Mutating a minibinder against a Mollicutes spore coat protein

A tryptophan is the most distinctive residue of this site on the target, a spore coat protein from Mollicutes bacterium (possibly just one domain of it). Its broad ring belongs to a helical surface that mixes methionines and other nonpolar side chains with histidines and charged groups. The binding outcomes here, like the structures, come from computation and are not measurements.

Target sequence: MDKVPEMISSKDLDYLKDMLNWNLIANKKANHYLQHIQDEDVSSLITQVSQMHKKHYNMILNILQGGQNGQ

Starting binder, 91 residues: SREEKIEELKKELIRALRSDDPDSIEKAMRVFKRLIAVVKEEEFLDVLAQIANNLSPLALIKFEYVIFSVADYSEGEVLGINRIFVEASKN

A model of the two together, with the target as the first chain:
Amino acid sequence: MDKVPEMISSKDLDYLKDMLNWNLIANKKANHYLQHIQDEDVSSLITQVSQMHKKHYNMILNILQGGQNGQ
Amino acid sequence: SREEKIEELKKELIRALRSDDPDSIEKAMRVFKRLIAVVKEEEFLDVLAQIANNLSPLALIKFEYVIFSVADYSEGEVLGINRIFVEASKN
Repeated sequence: MDKVPEMISSKDLDYLKDMLNWNLIANKKANHYLQHIQDEDVSSLITQVSQMHKKHYNMILNILQGGQNGQ
Repeated sequence: SREEKIEELKKELIRALRSDDPDSIEKAMRVFKRLIAVVKEEEFLDVLAQIANNLSPLALIKFEYVIFSVADYSEGEVLGINRIFVEASKN
């Protein structure tokens, strides 16, 4: 079950582009919300959410640029 | 039974999220809509966690997109979903 992604269909390409943009926006929204959050536990969670969406953005970008990040 | 249907739909959803087929994300959306229609409100976050903890990084990204594409959620639900995905992304 450990297969790497193979060729990207045009429909999956469109979804990947949408997911790329969605993760960028989610990262920016999380960073904005942090300016208004006082609860330390919630703030810590939203920081991790921001970092996760930045990570996911980069992962999707690598897929769109050639799949496996050049090995 | 309802429990059997939930388990069947969870497996079908995981299979779709793991698939590289051209329509895998659209199928995942359809399956997820069916799943949330049978899951009780108090079971929702637990069911999401069970699925998320069994996904590769790419499938996890697809799952989060599917969840937020299909429905709108309360503030509490959004925080719970975010917590699930943060924890799953560490594995």

Binder helix 4 covers the target's tryptophan, W22, with E64, Y65 and F68, and extends toward target M59 and I63. Helix 5 lies along target L45, Q48, V49 and M52, while helix 2 and the loop before it face target K11 and Y15. Mutations are all in the binder, and each design is compared with the template, meaning the best design so far.

I61Y is predicted to bind more weakly than the starting template. The isoleucine in helix 4 nestles among target H56, M59 and I60, whereas the tyrosine variant cannot be placed reliably on the target. A long, rigid ring with a polar tip may be too much for a spot that suits a compact hydrocarbon.

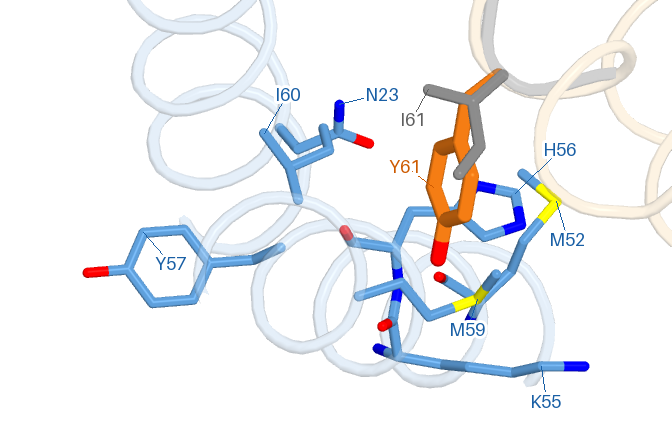
I61Y laid onto the earlier pose near target H56, M59 and I60, with the old side chain gray, the new one orange and target residues blue. In every panel, a dashed line is a polar contact in that particular model; the text counts only contacts that most of the models share.

With I25A, predicted binding is weaker. In helix 2, I25 rests against target Y15 and M19, and the alanine version has no trustworthy docked position. A lone methyl group probably cannot cover that nonpolar surface.

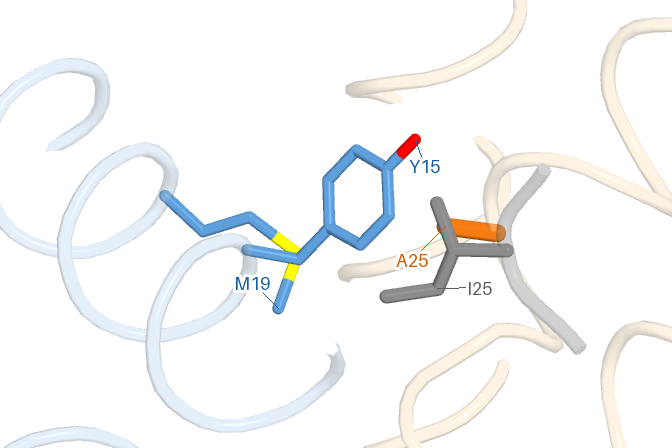
I25A laid onto the earlier pose beside target Y15 and M19.

E64L is expected to bind more weakly. The helix 4 glutamate lies against target W22 and H53 and hydrogen bonds to the histidine. With leucine, the binding mode becomes uncertain. Leucine offers carbon for the tryptophan but no polar partner for the histidine, which may be the trouble.

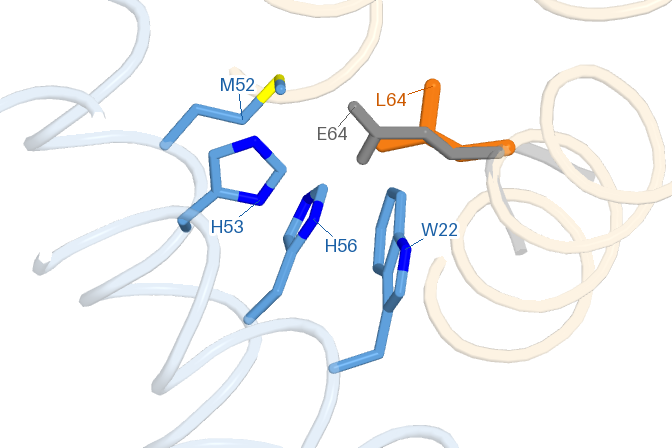
E64L with target W22, M52, H53 and H56.

E64T also comes out weaker in the prediction, again without a dependable placement. Threonine can hydrogen bond, but it is short, uncharged and branched next to the backbone, so it presumably cannot reproduce the glutamate's reach to target W22 and H53.

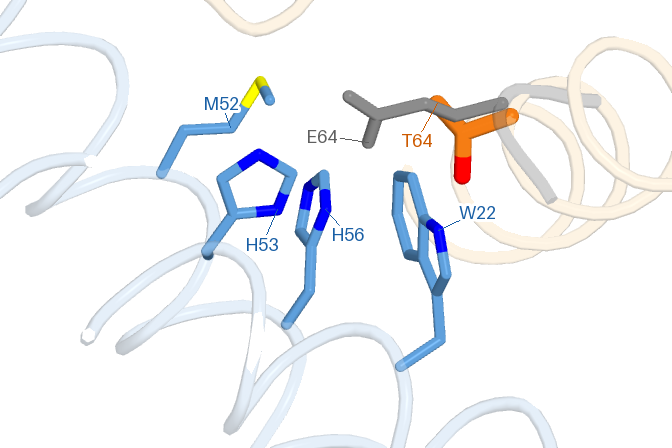
E64T near target W22, H53 and H56.

M29F is predicted to bind more tightly, and it becomes the template. The helix 2 methionine only grazes target Y15, while phenylalanine settles against it. Putting a flat aromatic surface next to the tyrosine ring is a plausible source of the gain. It comes even though binder I25 loses touch with target M19 and binder E64 loses its hydrogen bond to target H53, so that bond alone seems an incomplete explanation of the glutamate's value.

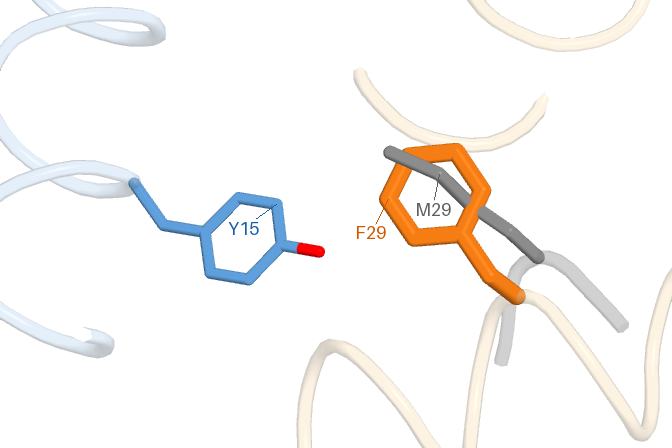
M29F beside target Y15.

For S69F/N82Q, the prediction is much tighter binding, and both mutations join M29F in the template. Position 69 in helix 4 makes no lasting contact with the target as either residue. Position 82 in helix 5 touches target V49 both before and after glutamine lengthens it by a methylene. The new contacts appear elsewhere: binder E64 sits against target H53 with its hydrogen bond restored, and binder Y65 gains a hydrogen bond to target D18. The pair may help seat helix 4, but neither mutation is tested alone, so neither can claim the credit.

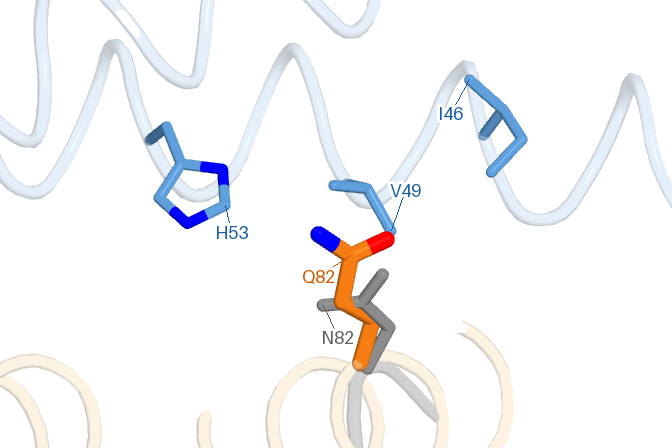
N82Q with target I46, V49 and H53.

F85L weakens predicted binding. Leucine keeps this helix 5 position's contact with target M52, but over in helix 4, binder Y65 comes away from target W22. The cost may therefore lie in a small shift of the wider interface.

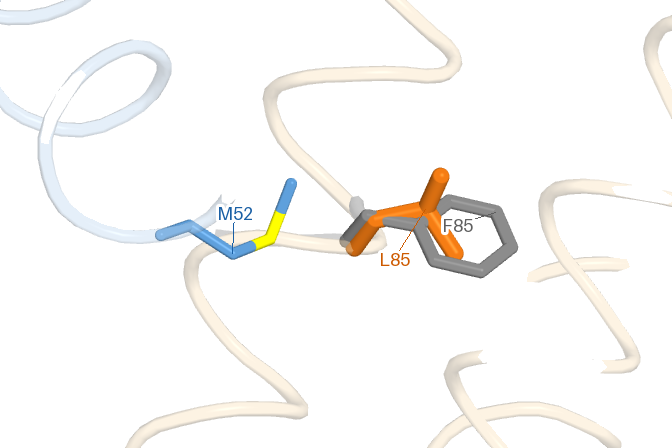
F85L next to target M52.

A71G is predicted to bind far more weakly. Neither residue at this loop position holds a contact with the target, so the contacts do not explain the drop. One possibility is that glycine's extra backbone freedom loosens the loop following helix 4.

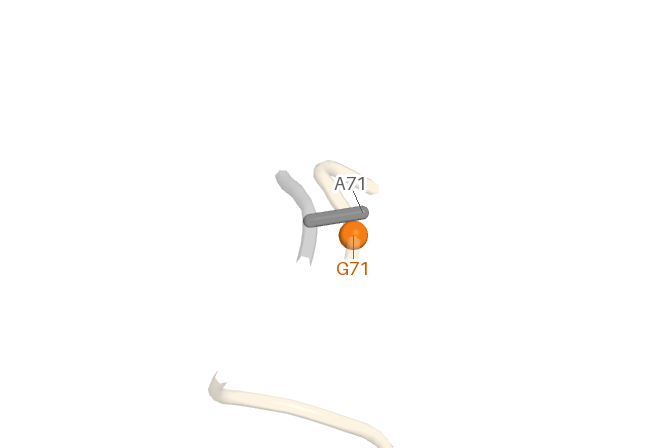
A71G, with no target residue close enough to be drawn.

K10M/I25M leaves predicted binding about the same, and the template stays as it is. Position 10 in helix 1 is off the interface either way, and methionine at 25 takes over isoleucine's contact with target Y15. The hydrogen bond from binder Y65 to target D18 disappears with no evident penalty, suggesting that it is dispensable here.

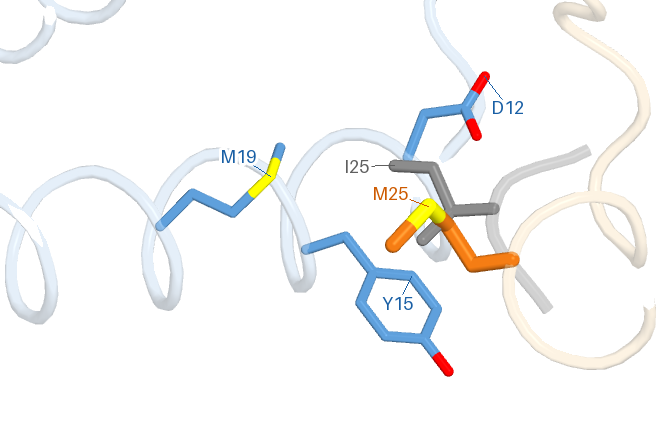
I25M with target D12, Y15 and M19.

Much weaker binding is predicted for E64V. In this template the glutamate touches target W22 and H53 and has its hydrogen bond to the latter, while the valine variant finds no convincing fit. Leucine, threonine and valine all lack glutamate's combination of a flexible stem and a charged tip, which seems suited to a spot between a tryptophan and a histidine.

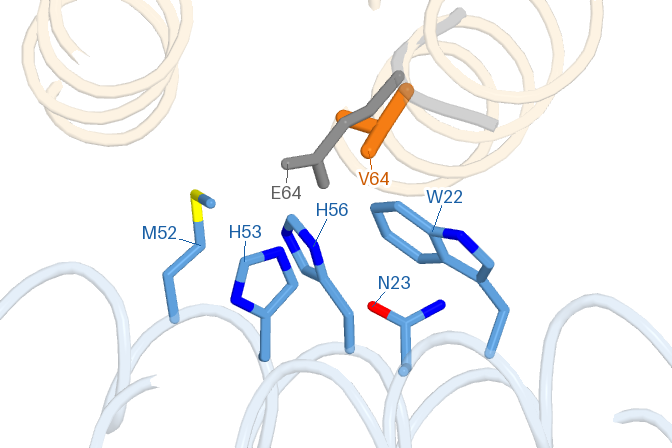
E64V laid onto the earlier pose near target W22, H53 and H56.

F85I is expected to bind about as well as the template and is not carried forward. Isoleucine meets target M52 just as phenylalanine does, so a ring appears unnecessary there. Leucine has the same size yet fares worse, which points to shape: isoleucine branches closer to the backbone, and with it binder Y65 stays on target W22.

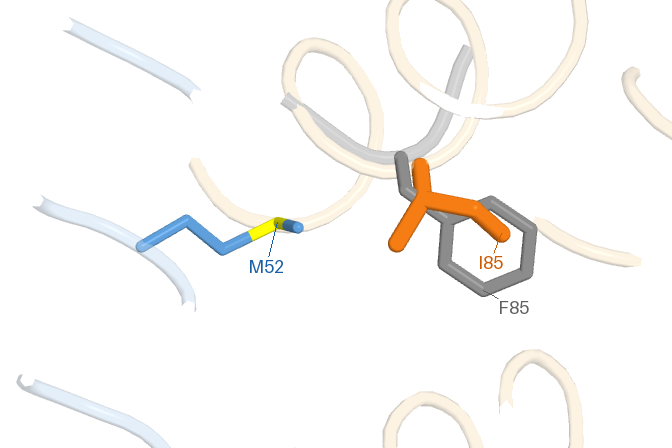
F85I next to target M52.

The double mutant K62F/K90N is predicted to bind much more weakly. In the template, K62 of helix 4 leans on target M19, and K90 of helix 5 hydrogen bonds to target Q48. No reliable complex emerges once both are replaced. Phenylalanine is bulkier and stiffer than lysine, and asparagine has a shorter reach, so either could be responsible.

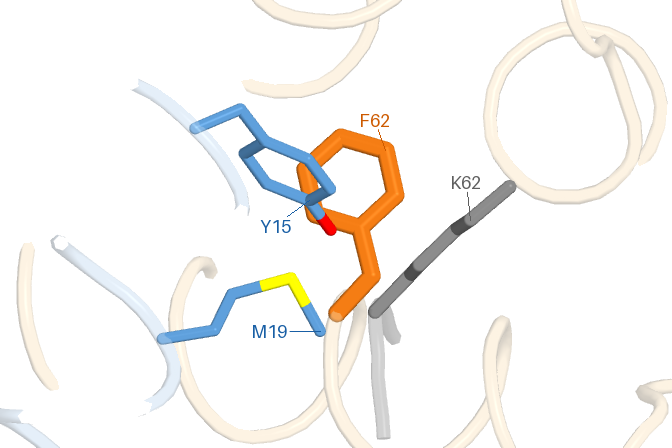
K62F with target Y15 and M19.

K62L on its own gives far weaker predicted binding. The binder adopts a different pose, in which position 62 has left target M19 and only brushes target I46 and V49. Lysine can lay its carbon chain against methionine while keeping its charge in water. A purely hydrophobic replacement may encourage other docking arrangements, an idea also compatible with the phenylalanine result.

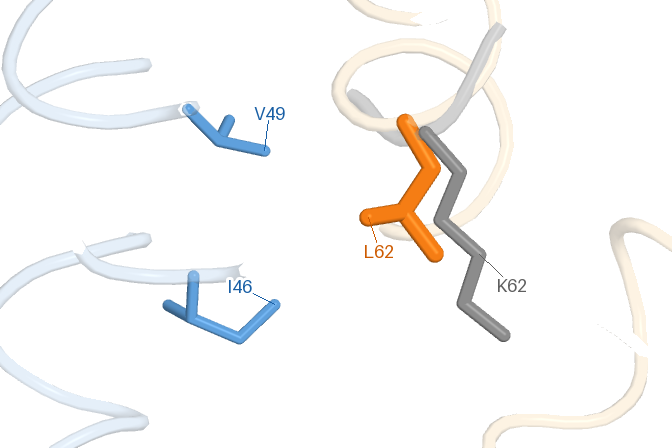
K62L near target I46 and V49, with the old binder laid onto the new pose.

With D23Y, the computed binding is much weaker. This aspartate in the loop before helix 2 forms a salt bridge with target K11 in the starting design, but in the current template it only skims target K11 and D12. Tyrosine makes fuller contact with the lysine, so more contact is no guarantee of improvement. Losing a negative charge near K11, or disturbing the loop, might outweigh it.

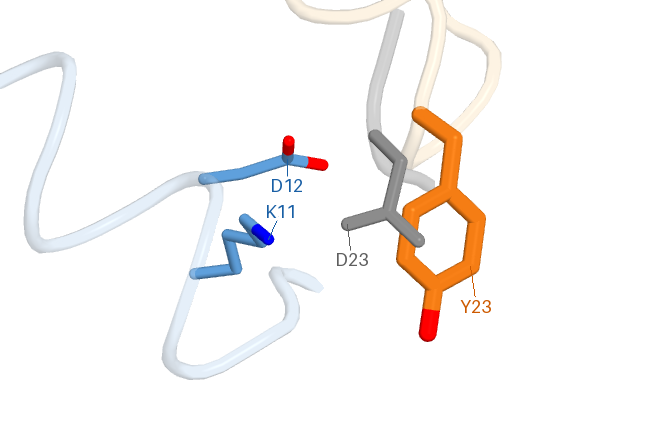
D23Y beside target K11 and D12.

I25L makes no real difference to predicted binding, so isoleucine stays. Leucine preserves the contact with target Y15. Taken with the methionine result, and the alanine result on the starting template, this suggests that position 25 needs hydrophobic bulk but is relaxed about its shape.

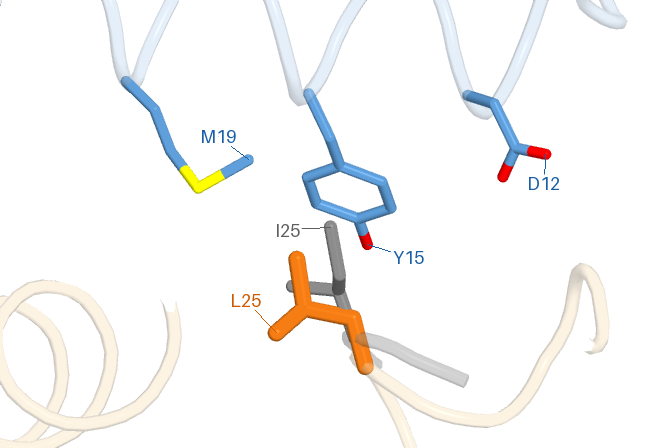
I25L with target D12, Y15 and M19.

F68L is predicted to bind far more weakly. Leucine at this helix 4 position still reaches target W22, but binder Y65, about one turn away, no longer does. The phenylalanine ring probably both covers the tryptophan and helps keep the tyrosine against it. The same Y65 contact goes missing with F85L, which also loses ground.

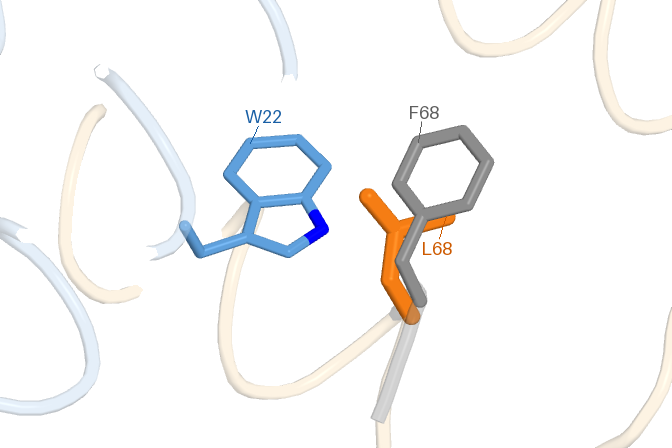
F68L against target W22.

For R83I/V86H, the model gives much weaker binding. In helix 5, R83 lies along target L45 and V86 sits against target Q48 and V49, whereas the variant's position on the target is unresolved. Isoleucine lacks arginine's reach and charge, and histidine puts a larger, polar ring where a small hydrocarbon fits. Their separate effects are unknown.

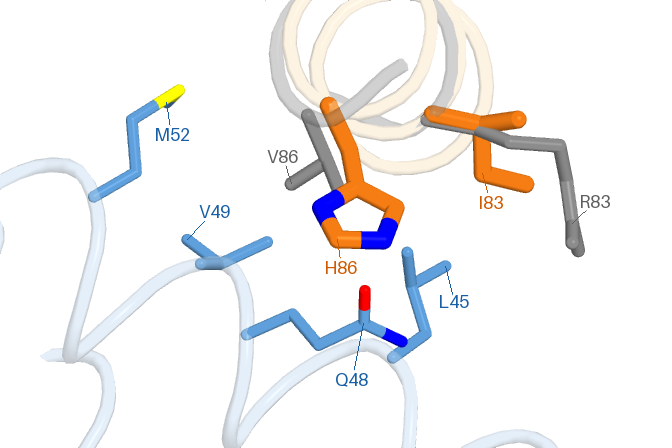
R83I/V86H laid onto the earlier pose near target L45, Q48, V49 and M52.

The best design overall is M29F/S69F/N82Q. It has a confidently modelled interface and is predicted to bind much more tightly than the starting binder.

Final sequence: SREEKIEELKKELIRALRSDDPDSIEKAFRVFKRLIAVVKEEEFLDVLAQIANNLSPLALIKFEYVIFFVADYSEGEVLGIQRIFVEASKN

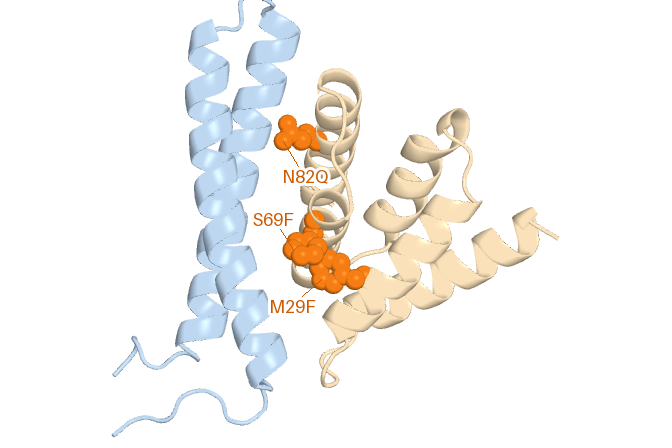
The whole final complex, with the target pale blue, the binder pale orange and the side chains that differ from the start as orange spheres.

So what does this target want? The predictions favor aromatic cover around its W22 and Y15, supplied by binder F68, Y65 and F29, with a sizeable hydrophobic residue such as isoleucine, leucine or methionine at 25. Along helix 4 they favor compact isoleucine at 61 against target H56, M59 and I60, lysine at 62 beside target M19, and glutamate at 64 by target W22 and H53. In helix 5, phenylalanine or isoleucine at 85 suits target M52. F69 and Q82 are supported as a pair. Binder E26 pairing with target K11, and binder P57 and L58 against target M59 and I63, also contribute contacts, though no mutation tests them.

The predictions argue against shrinking binder position 25 to alanine, enlarging 61 to tyrosine, putting leucine at 68 or 85, or placing glycine at 71. They also discourage trading the charged D23, K62 or E64 for the uncharged residues tried, and favor keeping R83, V86 and K90, although those are changed only in double mutants. Added hydrophobic surface looks useful beside target Y15, but it is predicted to be a poor substitute for the binder's charged side chains at this interface.